# Side-chain changes in a minibinder against a CutC homolog

The starting design is a 64-residue minibinder with two strands and three helices, modelled against the copper homeostasis protein cutC homolog from Gammaproteobacteria. Each binder strand pairs with a target strand, and the helices rest on the surfaces to either side.

Target sequence: MALLEICCYSMECALTAQRNGADRIELCAAPKEGGLTPSLGVLRSVREHITIPVHPIIRPRGGDFYYTDGEFAAMLEDIRLVRELGFPGLVTGVLTLDGDVDMLRMEKIMAAAGPLAVTFHRAFDMCANSFNALKNLADAGVARVLTSGQNPMRRKVYQ

Starting design: SDNVSINVNPLSLRDVAEGVRQTKPGEPAIAAARFEDLLRRNGEDRERITDLVSTGRFELVFAR

Structure prediction before any mutation:
């Protein structure tokens, strides 16, 4: 069954989406950056008021998806926080310098997420070989991939 | 298969309700069309990608 997910940048958006029949929320901050990790205050408020599934994004900064070790460590801490807060899933993504999915870091993400459903976000659209990326992510236990369909006109969203 | 979905990113809070209303009635057909377009772009990998998605372990979510 196809589902309708709404990308929301506030609790008010999530409330409105829920009231109108959305199936799931992707929760973000910083719309001008394309979606960053929401603050703890927003995360706690959403857990208290939203009953449909909410998957927060884990993305520490705008720009590319090739993170420093310090940035990646912060991502892992945010994943653990989202898990402890009781969210059913999360959205994230990491690439190597060459633009491939970073499978070593994905292993660490999956371990930190534990039972949470992990979605790999639109960084997927930067990958040159769609099948290899999808297969590697599926083998790692990723539940979902968010994509613009890898249409060349749509890949420019992150460039 | 049934393991495809739609993600909508409304431009403003005012547009959230409209985004849900515009998408919800047609979402199965929209998701199927987007999946077929992805499969066409991947040619020889079509069956392998379909197999990943149809096993129920993996969902594709298409940004609208």
């Amino acid at each position: 069954m196809a589902l309708l997910e709404i990308c929301c940048y506030s609790m008010e958006c999530a409330l409105t989406a829920q009231r109108n029949g959305a199936d799931r929320i992707e929760l973000c901050a910083a719309p001008k950056e394309g979606g960053l990790t929401p603050s703890l205050g927003v995360l706690r408020s959403v857990r208290e008021h939203i009953t449909i599934p909410v998957h927060p994004i884990i993305r520490p900064r705008g720009g590319d998806f090739y993170y420093t070790d310090g940035e990646f460590a912060a991502m892992l801490e945010d994943i653990r926080l989202v898990r402890e807060l009781g969210f059913p899933g999360l959205v994230t993504g990491v690439l190597t310098l060459d633009g491939d999915v970073d499978m070593l870091r994905m292993e660490k993400i999956m371990a930190a997420a534990g039972p949470l459903a992990v979605t790999f976000h639109r960084a997927f659209d930067m990958c040159a070989n769609s099948f290899n990326a999808l297969k590697n992510l599926a083998d790692a236990g990723v539940a979902r991939v968010l994509t613009s369909g890898q249409n060349p006109m749509r890949r420019k969203v992150y460039q | 298969s049934d393991n495809v979905s739609i993600n909508v990113n409304p431009l403003s809070l005012r547009d959230v309700a409209e985004g849900v209303r515009q998408t919800k009635p047609g979402e199965p057909a929209i998701a199927a069309a987007r999946f077929e377009d992805l499969l066409r772009r991947n040619g020889e990998d079509r069956e392998r990608i379909t197999d990943l998605v149809s096993t129920g372990r993996f969902e594709l979510v298409f940004a609208r």

The binder's first strand runs along target L3 to C7, and its second along target A143 to T147. Its first helix lies against the target helix bearing C13 and N20, its second reaches from the target's N terminus toward G149, and its third covers target F131 and L134.

All structures and outcomes here are computational predictions, and none has been tested experimentally. Each variant is made from the current lead, the best design up to that point.

## N9S and V16A

With N9S and V16A, the binder is predicted to be on par with the starting design. Serine keeps contact with target C7 but loses the hydrogen bond to Y9. Alanine only grazes target C13 and T16, where valine packed against both and A17. Neither change is kept.

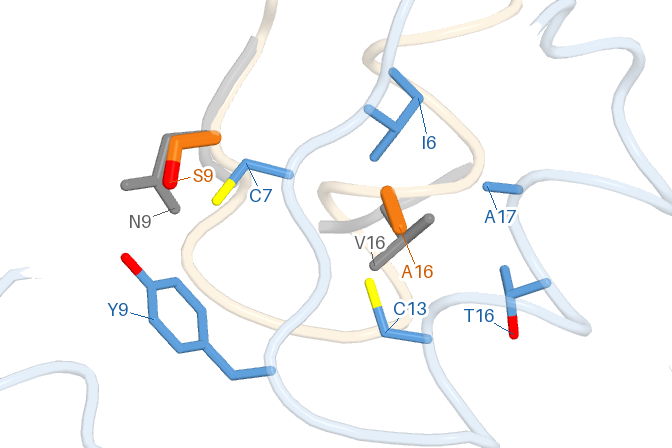
N9S and V16A, with old side chains in gray, new ones in orange, and target residues, including C7, Y9, C13 and T16, in blue. Only one of the repeated predictions is pictured each time, with dashes for its possible hydrogen bonds; the text follows the consensus of the predictions, so the two can differ.

## K24H and R57M

In the model, K24H and R57M together seem strongly unfavorable to binding, and both are dropped. In the lead, binder K24 rests on target L4 and forms a salt bridge with D23, while binder R57 hydrogen-bonds to the target A138 backbone. Losing these polar links could be costly, but the variant cannot be placed reliably, and neither change can be blamed alone.

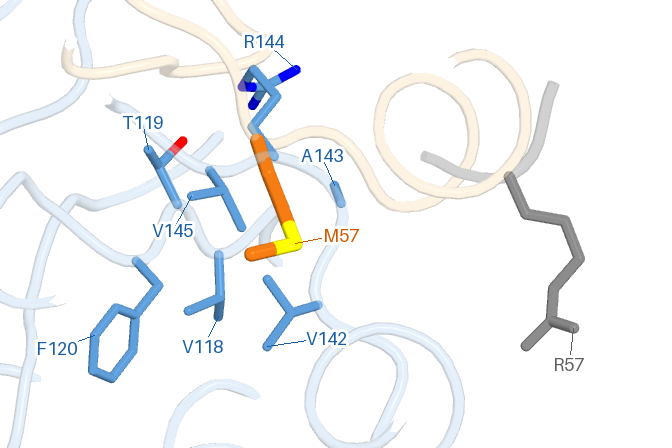
R57M, with the variant laid onto the earlier design's pose, near target F120, V142, A143 and R144.

## E27L

Here E27L is examined, and predicted binding is greatly enhanced. At this position in the second helix, both side chains lie against target A2, L3 and L4, but glutamate also brings a negative charge close to target D23. Leucine probably helps by removing that repulsion and matching the nonpolar patch. This variant becomes the current lead.

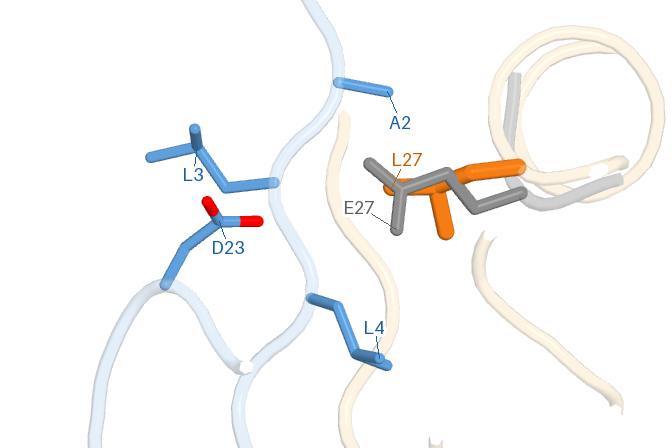
E27L beside target A2, L3, L4 and D23.

## I6E

With I6E, predicted binding goes down sharply, and the change is rejected. This first-strand residue keeps its backbone hydrogen bonds to target L3 and E5, so its contacts do not explain the drop. A plausible cause is the cost of placing a charge in nonpolar surroundings, together with glutamate's weaker preference for strands.

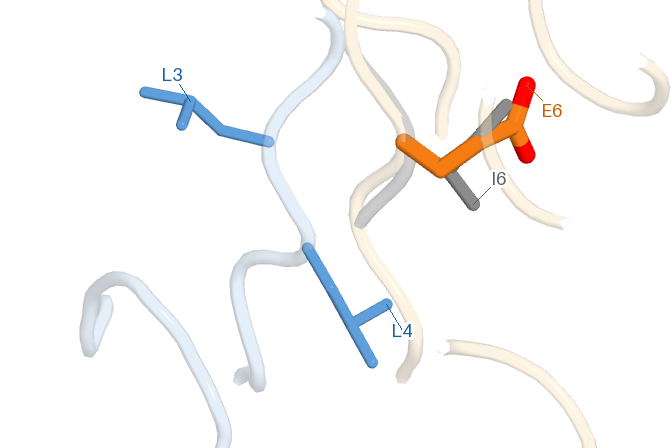
I6E beside target L3 and L4.

## R48W and L52W

The R48W and L52W variant, built from the current lead, is predicted to be the weaker binder and is set aside. On the third helix, W48 keeps target F131 and adds L134, while W52 leaves both, retaining target K135 and reaching A138. Binder I49 also loses target F131. The bulky rings may together disturb how the helix sits.

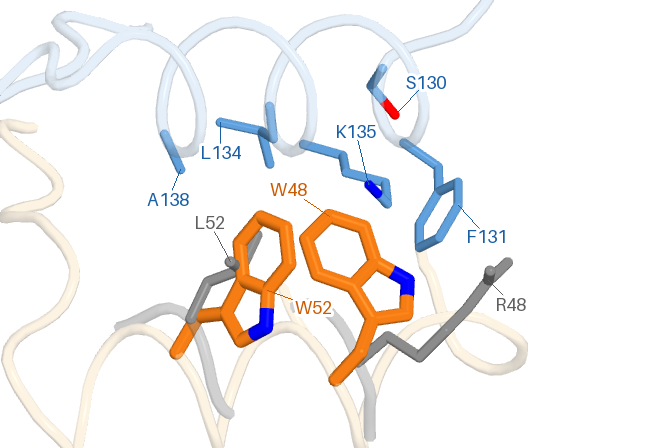
R48W and L52W near target F131, L134, K135 and A138.

## F58I

Given F58I, binding is expected to improve. In the loop before the second strand, isoleucine keeps target A138, R144 and V145, gives up L134 and A143, and gains L137. The smaller, branched side chain may fit better between the target's helix and strand, even though binder E59 loses its salt bridge to target R24. The change is carried forward.

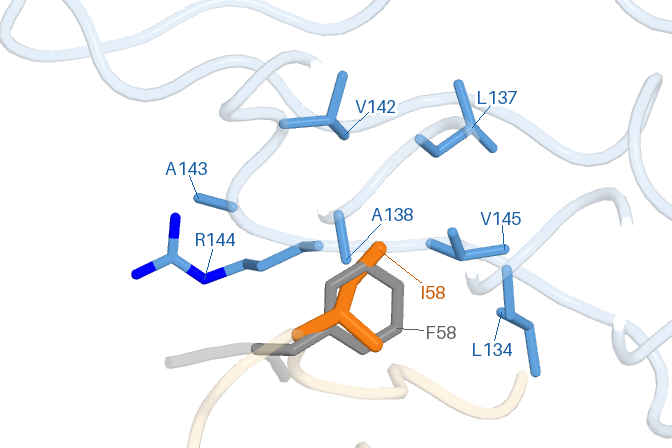
F58I among target L134, L137, A138, R144 and V145.

## R57K

R57K leaves the binder predicted to match the current lead. The loop arginine touches target A138 and pairs with D139, whereas lysine only brushes target A138 and V142. That salt bridge therefore appears dispensable, though the lead retains arginine.

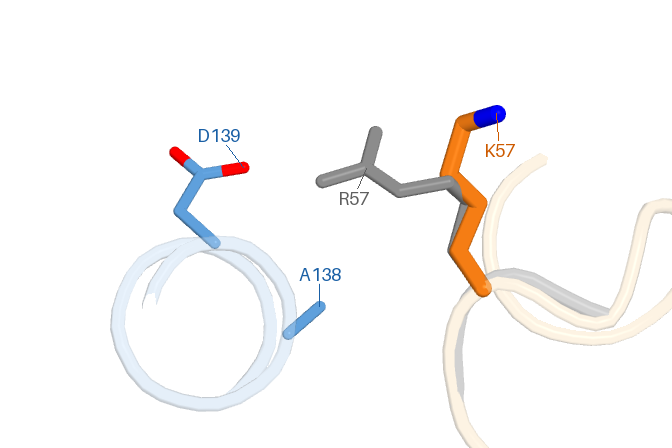
R57K near target A138 and D139.

## L13H and V16A

Placed in the current lead, L13H and V16A seem inconsequential for modelled binding and are not kept. Histidine meets target E12 and C13 just as leucine does, while alanine retains only T16 among valine's target partners. This part of the first helix appears tolerant.

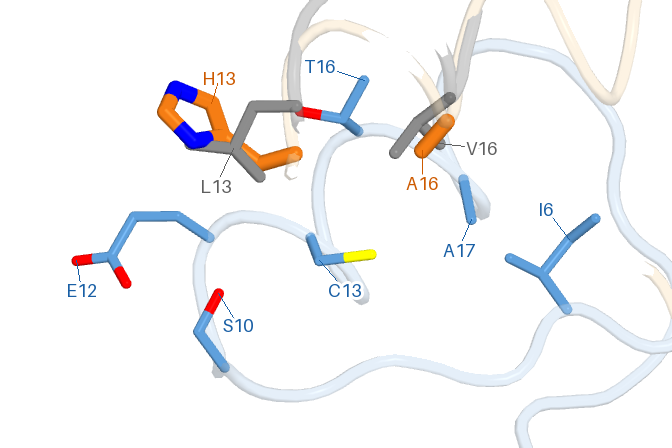
L13H and V16A facing target E12, C13, T16 and A17.

## R64H

When R64H is examined, predicted binding is unaffected. The binder's last residue trades a backbone hydrogen bond to target R154 for a glancing contact, suggesting that the bond contributes little. The lead is unchanged.

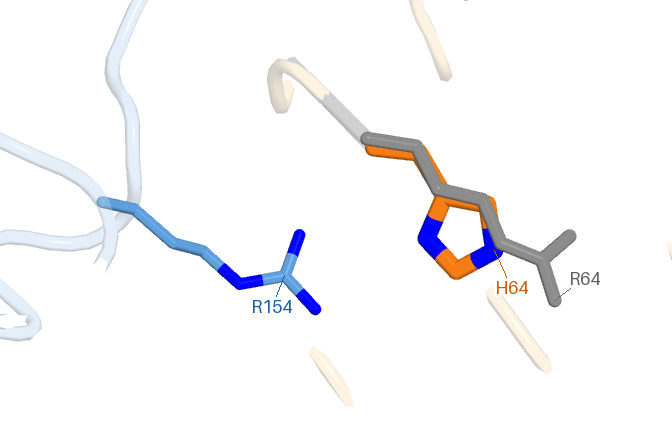
R64H beside target R154.

## A17H

With A17H, computed binding stays put. Alanine on the first helix scarcely reaches target T16 and N20, while histidine settles against N20. The added contact brings no evident benefit, and alanine remains.

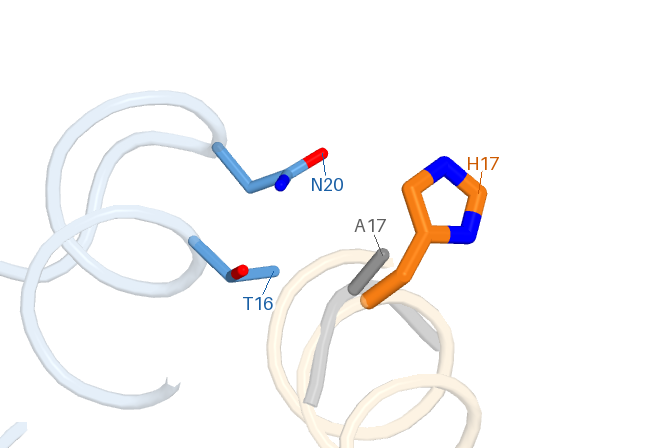
A17H near target T16 and N20.

## S1N

The S1N variant is predicted to bind neither more strongly nor more weakly than the current lead. Neither residue makes lasting contact with the target from the binder's N terminus, and the change is not adopted.

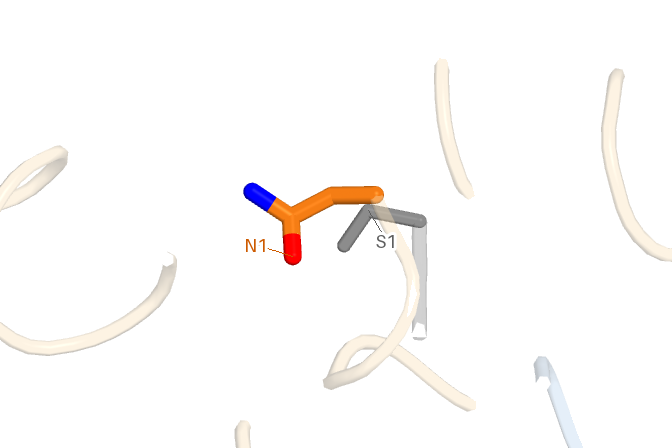
S1N, with no target residue close enough to be drawn.

## L38F and E59N

Given L38F and E59N, binding is expected to be unaltered, and the lead stands. On the second helix, leucine touches only target G149, whereas phenylalanine also reaches F124, L134 and Q150. On the second strand, asparagine preserves the backbone pairing but loses glutamate's packing and salt bridge with target R144. A gain and a loss may cancel, although this pair cannot establish that.

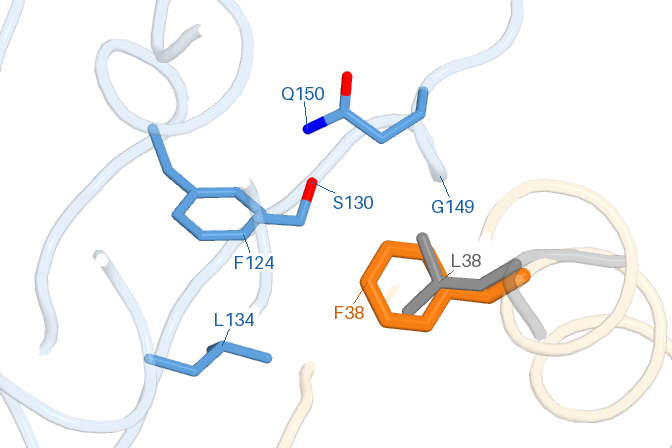
L38F near target F124, L134, G149 and Q150.

## V61L

With V61L, the binder is likely level with the current lead in predicted affinity. Leucine keeps the second strand's backbone bonds to target V145 and T147 and its packing with R144 and L146. It also reaches target E5, while binder N7 stops packing there. The larger side chain seems to be accommodated without advantage, so valine stays.

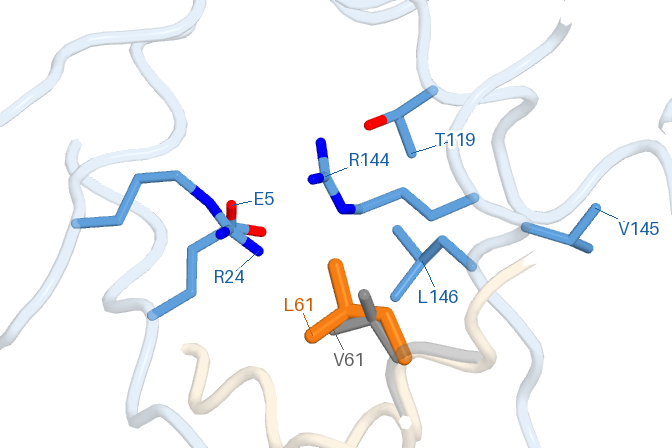
V61L among target E5, R144, V145 and L146.

## R64Q

R64Q seems to be of no consequence for predicted binding and is not retained. Like histidine, glutamine loses the backbone hydrogen bond to target R154 and only skims that residue, again suggesting a permissive C terminus.

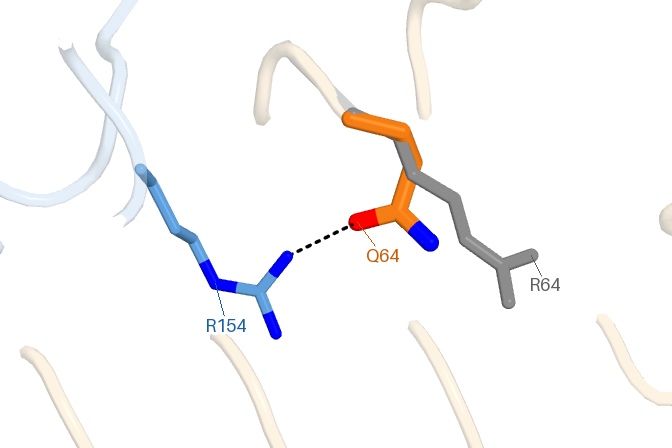
R64Q beside target R154.

## V16A and L38F

Here V16A and L38F are examined together, and predicted binding is enhanced. Alanine largely withdraws from the target helix around C13 and T16, while phenylalanine exchanges target G149 for the hydrophobic F124 and L134. Elsewhere, binder I6 gains target L4, binder L60 gains target L134, and binder R34 no longer sits near the like charge of target R154.

Earlier pairs containing V16A were neutral, so the new aromatic packing is a plausible source of the gain, now with binder E59 intact. Neither change is tested alone, however, so the credit belongs to the pair. Both enter the current lead.

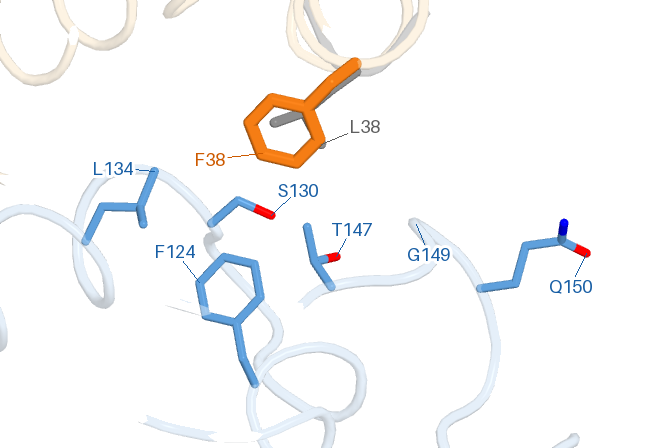
L38F with target F124, L134, T147 and G149.

## I6V

With I6V, predicted binding holds steady, and isoleucine stays. Valine loses the packing against target L4 but maintains the backbone bonds to L3 and E5. Set beside I6E, this suggests that a nonpolar, strand-favoring side chain matters more here than its exact length.

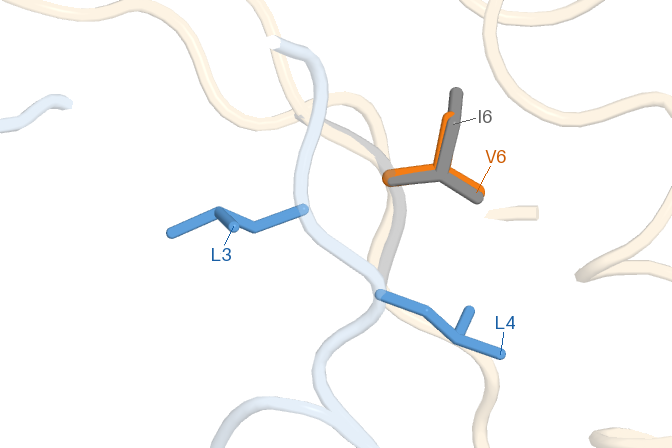
I6V beside target L3 and L4.

## V20L and D45I

Built from the current lead, the V20L and D45I variant is the weaker binder by prediction and is discarded. On the first helix, leucine gains target A17 and loses G21, while the loop isoleucine touches target F131 as aspartate did. Binder I49 and L60 lose target F131 and L134, respectively. Crowding at position 20 or a shift of the third helix could be responsible, but the two changes cannot be separated.

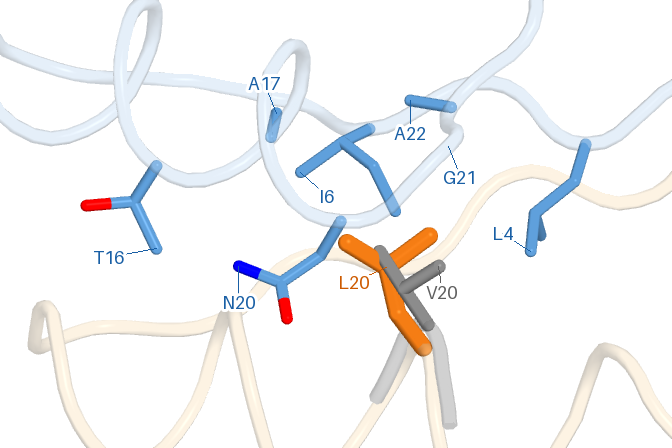
V20L among target L4, I6, A17, N20, G21 and A22.

## A17Q

Given A17Q, the model expects unaltered binding. Glutamine rests against target N20, which alanine hardly reaches. As with histidine, the extra contact appears to add little, and the change is not kept.

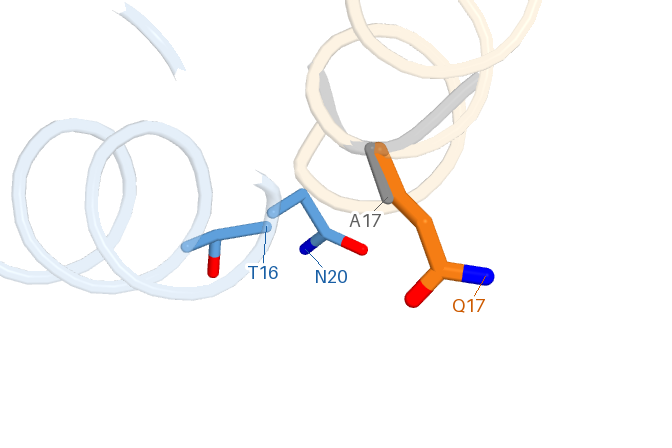
A17Q near target T16 and N20.

## The resulting design

The best design overall carries V16A, E27L, L38F and F58I, and is predicted to bind far better than the starting design.

Final design: SDNVSINVNPLSLRDAAEGVRQTKPGLPAIAAARFEDFLRRNGEDRERITDLVSTGRIELVFAR

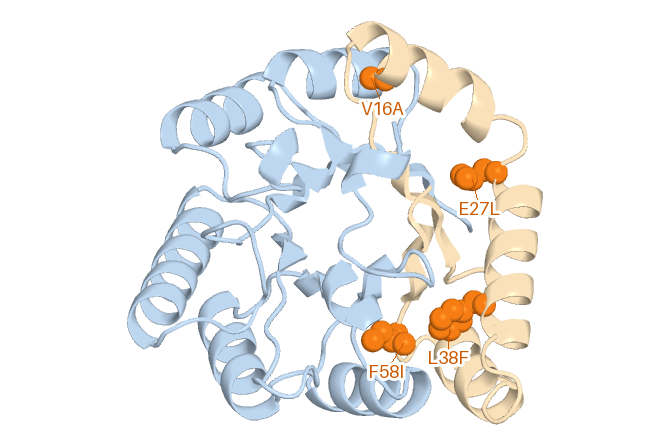
The whole final complex, with the target in pale blue, the binder in pale orange, and side chains that differ from the start as orange spheres.

## What the target wants from a binder

The predictions favor a binder that pairs with both target strands, through the backbone of binder positions 6 and 8 on one side and 59, 61 and 63 on the other, with well-fitted nonpolar side chains around them. The clearest preferences are leucine over glutamate at position 27, beside target L4 and D23, isoleucine or valine at 6, and isoleucine over phenylalanine at 58. Phenylalanine at 38, reaching target F124 and L134, is favored in combination with alanine at 16.

Paired changes give less certain support for keeping binder V20 against the target's N-terminal strand and helix, binder D45, R48 and L52 around target F131, and the salt bridges from binder K24 and E59 to target D23 and R144. Binder positions 1, 9, 13, 17, 57, 61 and 64 each accept at least one alternative without predicted gain or loss.

The predictions disfavor glutamate at binder positions 6 and 27, and tryptophans together at 48 and 52. They reward a match in shape and charge more consistently than added bulk or extra contact at the rim.